# Nanobody replacements at a loop of an Eggerthellaceae iron transporter

A proline in an exposed loop marks this site on an iron transporter from Eggerthellaceae, and the starting nanobody surrounds it with aromatic side chains. All structures and binding changes described here are computed predictions, with no measurement to confirm them.

Target sequence: MEVTLQGGTGKATVESPAKILADNGAMTAVIVWSSPNYDKMVVGGVEYLPVPRAGNSTFEIPVSALDVDIPIQAETTAMSEPHMIDYTLHFDSSTLK

Starting nanobody: QVQLQESGGGLVQAGDSLRLSCTTSGSSFRISYFGWFRQAPGEEREFGASIDVFGDTSYADSVKGRFTISRDNAKNTVYLQMNSLKAEDTAVYYCAAYLRRPGGPSGQEEYWGQGTQVTVSS

The predicted pose of the binder on its target:
């Protein structure tokens, strides 16, 4: 499913398309950031930590809505101290079967 | 609740192969993200390999090309095939599972096995 990130300085991106797991009527997206320095996401007021892997920061997060901008937060450690940054995610339903 | 049990560790010689198994209890296997980690004496636990629910894998550089993670959903088991073992691979190997937890204080839960010792003599 195609996904778009907006926010921050505009330099950060996420891989698109995102892999989607559908289970028990819920959808979970695999979000892969453009950098290994993201150590936390907040989605719907709930904190998520990265899943373990080599390379860029990867998260499994719920998809609560399609075709709307979903407010999220993410923490980067790329600077001298961690910064929580506001972003939006948009999931394009035209790519969902 | 998820419980993980590692098996297959032991004493081998450099150059040997060994296959570790991690068997899960509970109904959450097919939706879980799994990893193998290792910890040598006096060192911090380090990432070795991971496999997602889609079967996509990732490896630390130190084991890439020698270790292979796989999963068998029918047996609720994750494997780590270790080839061309070296003395520096000596460690306790741990299986971990990561499961999304809707409605909890965090969005996911992390489960660990007790570990299995792998010793590689030269």
């Amino acid at each position: 499913m195609e996904v778009t990130l907006q926010g921050g300085t505009g330099k950060a991106t996420v891989e698109s398309p995102a892999k989607i797991l559908a289970d028990n009527g819920a959808m979970t997206a695999v979000i892969v950031w453009s950098s290994p320095n993201y150590d936390k996401m907040v989605v719907g007021g709930v904190e998520y930590l990265p899943v373990p892997r080599a390379g860029n920061s990867t998260f499994e997060i719920p998809v609560s809505a399609l075709d709307v901008d979903i407010p999220i937060q993410a923490e980067t450690t790329a600077m001298s101290e961690p910064h929580m940054i506001d972003y939006t995610l948009h999931f394009d339903s035209s790519t969902l079967k | 609740q998820v419980q993980l049990q590692e098996s297959g560790g032991g004493l081998v010689q450099a150059g040997d192969s060994l296959r570790l198994s991690c068997t899960t209890s509970g109904s959450s296997f097919r939706i879980s993200y799994f990893g193998w980690f290792r910890q040598a004496p006096g060192e911090e636990r380090e990432f070795g390999a991971s496999i997602d629910v889609f079967g996509d894998t990732s490896y630390a550089d130190s084991v890439k090309g020698r270790f292979t993670i796989s999963r068998d959903n029918a047996k609720n088991t994750v494997y780590l095939q270790m080839n061309s073992l070296k003395a520096e691979d000596t460690a306790v190997y741990y299986c971990a599972a990561y499961l999304r937890r809707p409605g909890g204080p965090s969005g996911q839960e992390e489960y660990w096995g007790q570990g299995t010792q792998v010793t590689v003599s030269s």

Numbering runs sequentially along each chain, without an antibody scheme. The proline is target P52, contacted by binder Y33, F37, F47 and Y98. Nearby, target E47 to L49 offer backbone hydrogen bonds, while K19, D23, R53 and E60 supply charges. Each round makes replacements in the best binder design so far.

## 1. S32T, P102S and Q108S

Binder S32 (CDR1) and P102 (CDR3) have no steady target contact. Q108 (CDR3) rests against target L49 and hydrogen-bonds to its backbone.

The variant is predicted to bind less strongly. S108 keeps the bond but loses the packing, T32 grazes target E60, and S102 stays free. Binder Y98 gains contacts with target L49 and V51, but Y33's bond and F47's packing to target P52 disappear, as does D52's salt bridge to target K19. These losses may outweigh the gains.

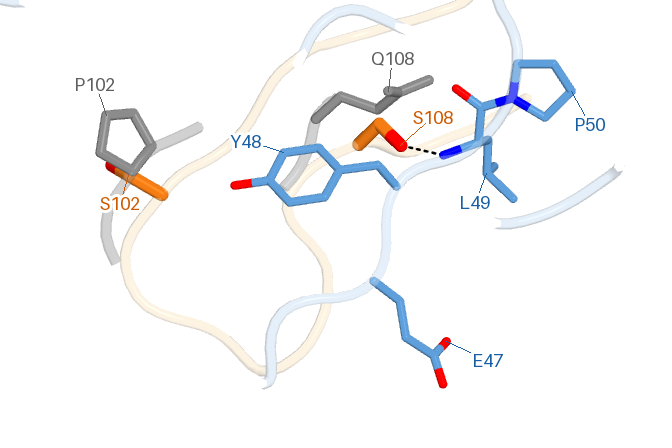
Q108S and P102S near target E47 to P50, with old side chains gray, new ones orange and target residues blue. Only one of the repeated predictions is pictured each time, with dashes for its possible hydrogen bonds; the text follows the consensus of the predictions, so the two can differ.

## 2. R30S, S58G and S106N

Binder R30 (CDR1) forms a salt bridge with target D23. S58 (CDR2) lies against target R53 and bonds to the A54 backbone, while S106 (CDR3) brushes target V46 and E47.

This variant is predicted to be a far weaker binder than the starting design, and it cannot be placed reliably on the target. Removing both a charge and a bonding hydroxyl plausibly contributes.

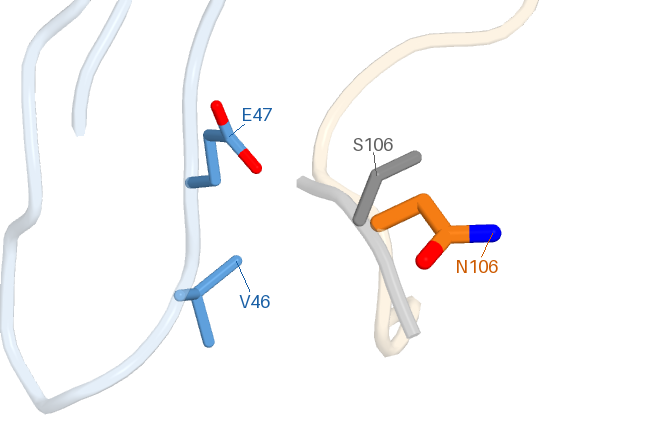
S106N beside target V46 and E47.

## 3. S32T, Q108S and E110Y

Binder S32 and E110 (CDR3) lack steady contacts, and Q108 holds target L49.

The combination is expected to be beneficial for binding and is carried forward. Y110 lies against target L49 and P52 and bonds to the P50 backbone. T32 bonds to target E60, and S108 keeps the L49 backbone bond. Round 1 differs only in having P102S in place of E110Y, which suggests, without isolating it, that a ring suits this nonpolar patch better than a carboxylate.

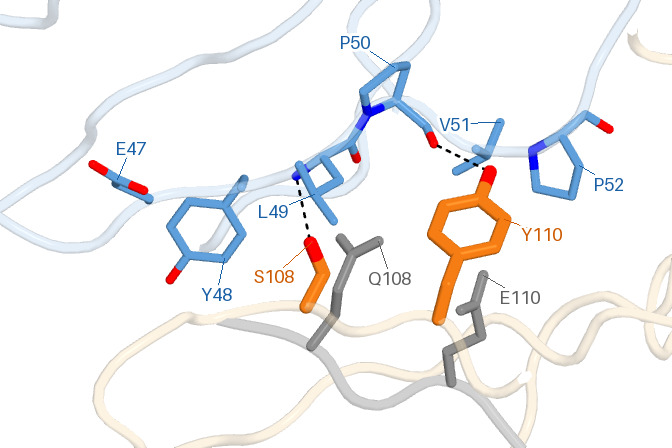
Q108S and E110Y along target E47 to P52.

## 4. S58N, S108Y and Y110A

Binder S58 contacts target R53 and A54, S108 bonds to the target L49 backbone, and Y110 spans target L49, P50 and P52.

The variant is predicted to bind far less strongly, and its position on the target is uncertain. Alanine can supply neither the tyrosine's broad surface nor its hydroxyl, although the other replacements may share responsibility.

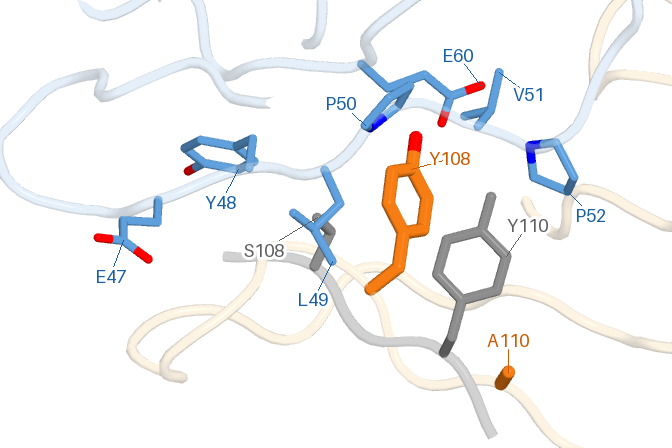
S108Y and Y110A with target E47 to P52 and E60.

## 5. S58N, G104R and Y110A

Binder S58 and Y110 again start from their contacts on either side of target P52. G104 (CDR3) has no steady partner.

This variant is modelled as a much weaker binder than the best design so far, with no dependable placement. The replacements shared with round 4, S58N and Y110A, are the likeliest causes, but their effects cannot be separated.

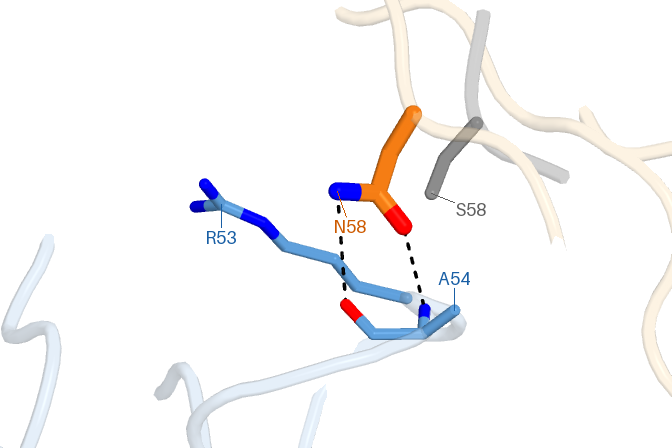
S58N beside target R53 and A54.

## 6. S50E and G107T

Binder S50 (CDR2) touches target P52 and bonds to its backbone. G107 (CDR3) makes a backbone-to-backbone hydrogen bond with target E47.

The pair is predicted to be very detrimental to binding, and no trustworthy complex emerges. Both small residues sit close to the target's main chain, where larger side chains may not fit.

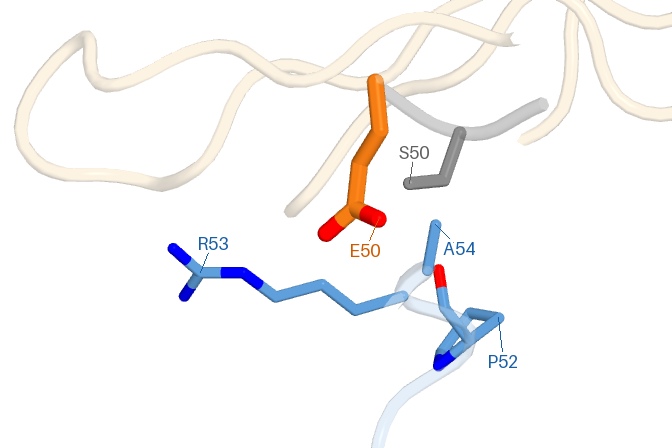
S50E near target P52, R53 and A54.

## 7. Y33R, Y98F and Y110L

Binder Y33 (CDR1) and Y98 (CDR3) both cover target V51 and P52, bonding to target E60 and the L49 backbone, respectively. Y110 spans target L49, P50 and P52.

The variant is expected to bind less strongly. R33 keeps the packing but brings a positive charge near target R53. F98 lies along target L49 to P52, whereas L110 only skims L49 and P52. The tyrosine hydrogen bonds are gone, as is binder R100's salt bridge to target E60, so lost polar contacts and repulsion may both matter.

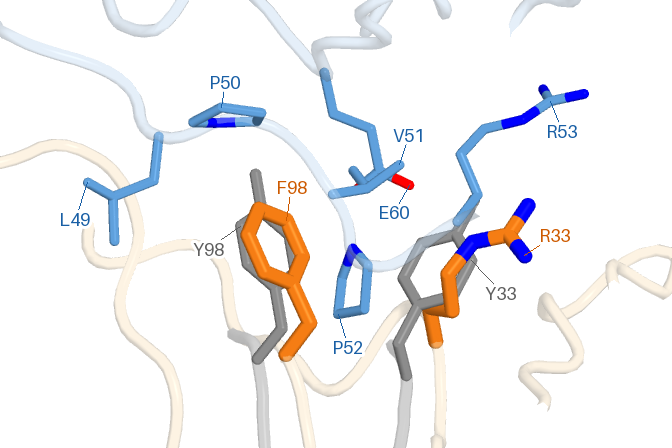
Y98F and Y33R with target L49 to R53 and E60.

## 8. T32H, G107W and S108I

Binder T32 bonds to target E60, while G107 and S108 bond to the backbones of target E47 and L49.

This variant is expected to be a far weaker binder than the best design so far and has no reliable binding geometry. Adjacent bulky side chains may keep CDR3 from lying along the target strand.

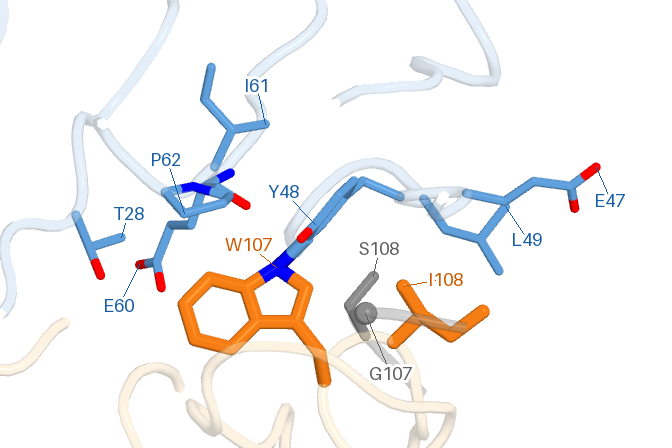
G107W and S108I near target T28, E47 to L49 and E60 to P62.

## 9. V53R and S106R

Binder V53 (CDR2) no longer has a steady contact, and S106 brushes target V46 and E47.

The pair is predicted to be beneficial for binding and is carried forward. Binder R53 forms a salt bridge with target D23, while R106 remains peripheral. Binder Y33 also gains packing against target E60. The new charge pair is the clearest explanation, although neither arginine is tested alone.

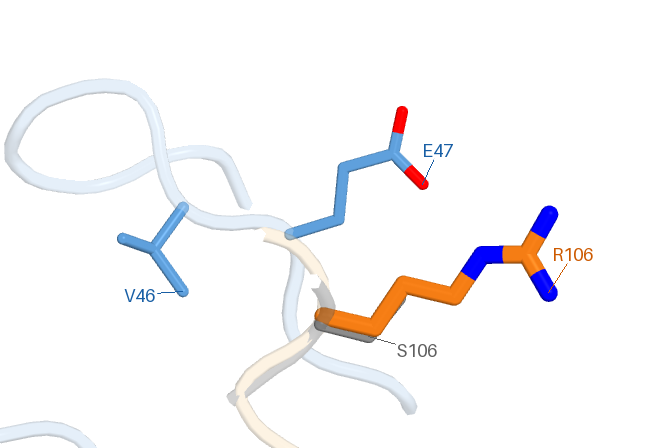
S106R beside target V46 and E47.

## 10. Y33K, G107W and S108W

Binder Y33 covers target V51, P52 and E60 and bonds to E60. G107 and S108 hold the backbones of target E47 and L49.

The variant is expected to bind far less strongly and cannot be positioned with confidence. As in round 8, crowding in CDR3 is plausible, here compounded by losing the ring at position 33.

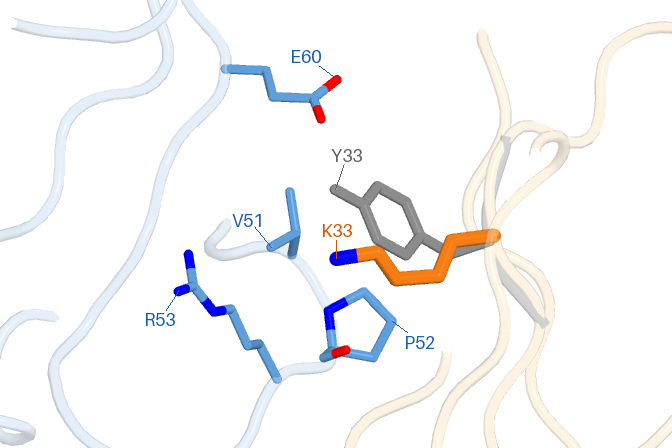
Y33K, laid onto the earlier design's pose, with target V51 to R53 and E60.

## 11. Y33L and S108T

Binder Y33 links target V51 and P52 with E60, and S108 bonds to the target L49 backbone.

This variant is predicted to be a much weaker binder than the best design so far. T108 preserves the bond. L33 still touches target V51 and P52 but no longer reaches E60, and binder R53 loses its salt bridge to target D23. Nonpolar contact alone appears insufficient at position 33, though T108 may also contribute.

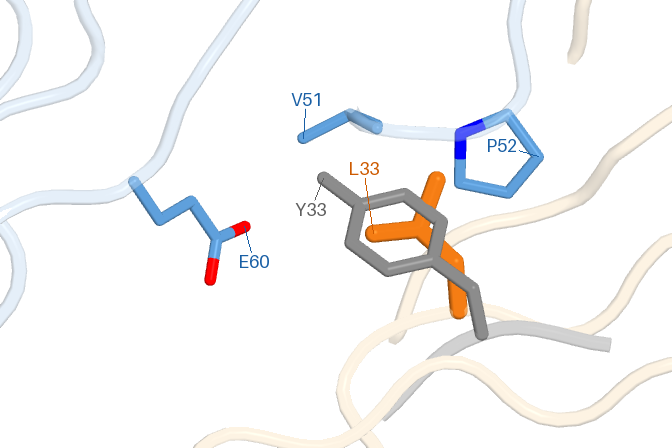
Y33L with target V51, P52 and E60.

## 12. Y33N, R100H and S108Y

Binder Y33 contacts target V51, P52 and E60. R100 (CDR3) forms salt bridges with target D23 and E60 and bonds to T28, while S108 bonds to the target L49 backbone.

The combination is computed to be very detrimental to binding. N33 keeps only the bond to target E60, and H100 has no steady contact. Y108 trades the L49 bond for contacts with target Y48 and E60. New salt bridges, from binder R53 to target E60 and binder D56 to target K19, apparently cannot replace the lost packing and R100's network.

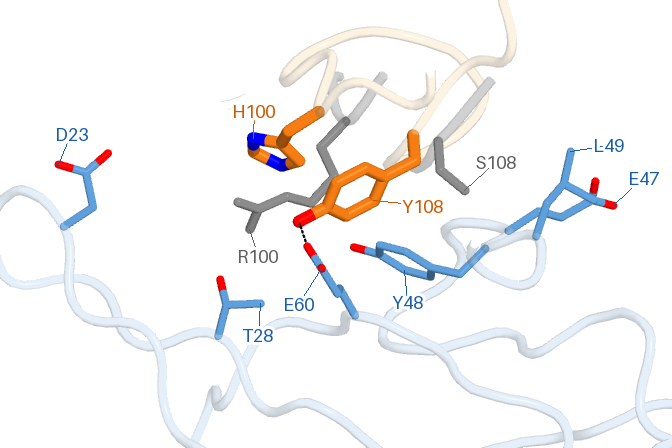
S108Y and R100H with target D23, T28, E47 to L49 and E60.

## 13. P102S, R106H and S108D

Binder P102 has no steady contact, R106 grazes target V46 and E47, and S108 bonds to the target L49 backbone.

The variant is predicted to bind more strongly and is carried forward. H106 rests against target E47 and hydrogen-bonds to it. D108 keeps the L49 bond and adds packing against target Y48 and L49, while S102 remains free. A closer fit along this strand may offset the loss of binder Y98's bond to target L49.

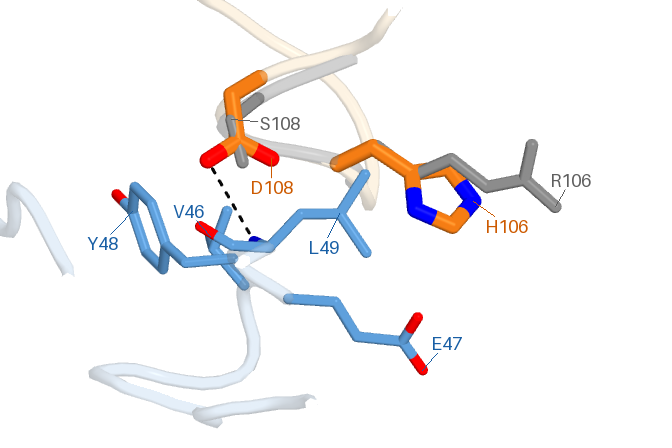
S108D and R106H along target V46 to L49.

## 14. G104E, P105A and D108T

Binder G104 brushes target V46, and the P105 backbone bonds to that of target E47. D108 contacts target Y48 and L49.

This variant is expected to be a far weaker binder than the best design so far. E104 finds no partner, and A105 only grazes target V46. T108 retains the Y48 contact and L49 bond and adds a backbone bond to target E47. However, binder H106 loses target E47 and binder R53 loses target D23. Replacing glycine and proline may reshape the loop unfavorably.

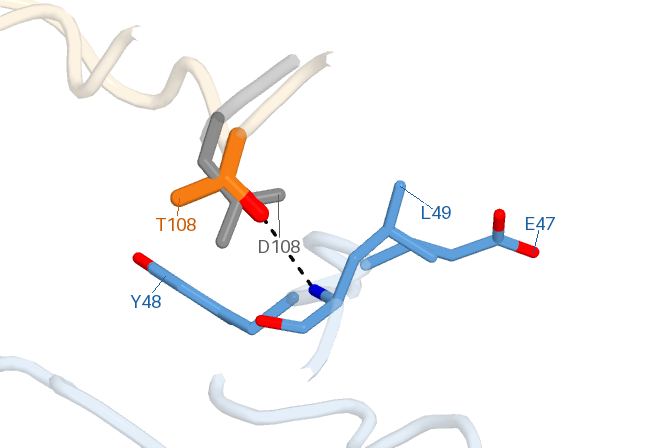
D108T along target E47 to L49.

## 15. Y98A, G107E and D108F

Binder Y98 covers target V51 and P52, G107 bonds to the target E47 backbone, and D108 contacts target Y48 and L49.

The combination is predicted to be very detrimental to binding, leaving the complex poorly defined. It removes a ring from the proline patch and puts a negative charge near target E47, either of which could be costly.

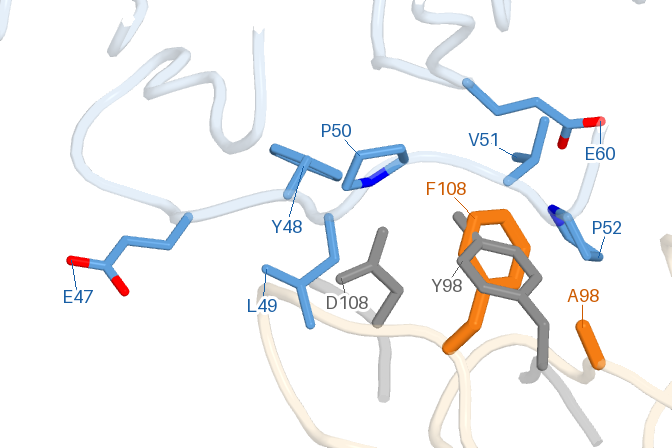
D108F and Y98A with target E47 to P52 and E60.

## 16. S50I, R53Y and G107P

Binder S50 bonds to the target P52 backbone, binder R53 pairs with target D23, and G107 bonds to the target E47 backbone.

The variant is expected to bind far less strongly, and no reliable arrangement is found. Each replacement removes a potentially useful group: a hydroxyl, a positive charge and a backbone NH.

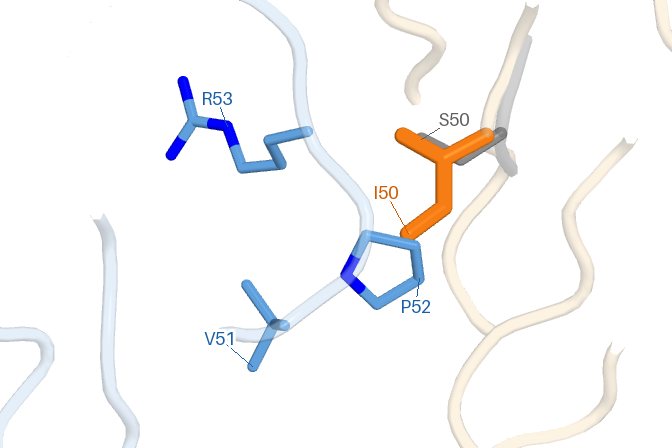
S50I, laid onto the earlier design's pose, with target V51 to R53.

## 17. S58P and D108S

Binder S58 touches target R53 and bonds to the A54 backbone. D108 lies against target Y48 and L49 and bonds to the L49 backbone.

This variant is predicted to be a weaker binder than the best design so far. P58 keeps the packing but loses the bond, whereas S108 keeps the bond but loses the packing. Binder H106 also stops resting against target E47. Together, these losses probably outweigh binder Y98's restored bond to target L49.

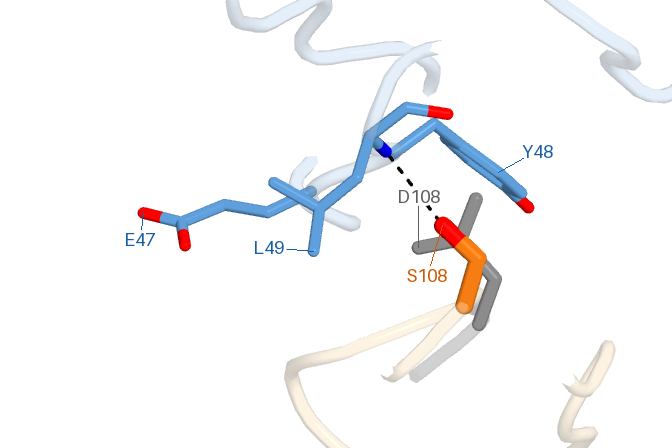
D108S along target E47 to L49.

## What the predictions favor

The best design comes from round 13 and carries S32T, V53R, P102S, S106H, Q108D and E110Y. It is predicted to bind far more strongly than the starting nanobody, with a confidently modelled interface.

Final nanobody: QVQLQESGGGLVQAGDSLRLSCTTSGSSFRITYFGWFRQAPGEEREFGASIDRFGDTSYADSVKGRFTISRDNAKNTVYLQMNSLKAEDTAVYYCAAYLRRSGGPHGDEYYWGQGTQVTVSS

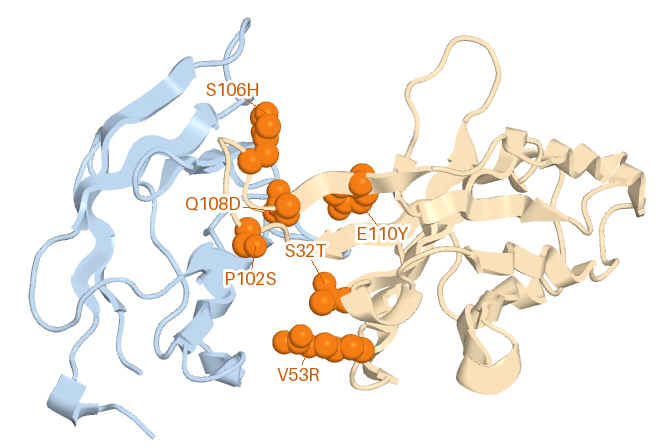
The final complex, with the target pale blue, the binder pale orange and side chains that differ from the start as orange spheres.

Because replacements are always tested together, individual preferences remain inferences. The predictions favor aromatic cover around target P52 from binder Y33, F37, F47, Y98 and Y110, with the hydroxyls of Y33 and Y110 reaching target E60 and the P50 backbone. They also favor serines at binder positions 50 and 58 to bond to the target loop's backbone, and arginines at 53 and 100 to meet the acidic patch of target D23 and E60.

Along target E47 to L49, the preferred CDR3 keeps P105 and G107 for backbone bonding, histidine at 106 and a short polar residue at 108, best represented by aspartate. The changes to avoid are those that recur in designs with weaker predicted binding: replacing the tyrosines or the serines at 50 and 58, giving position 107 a side chain, or placing a bulky hydrophobic residue at 108.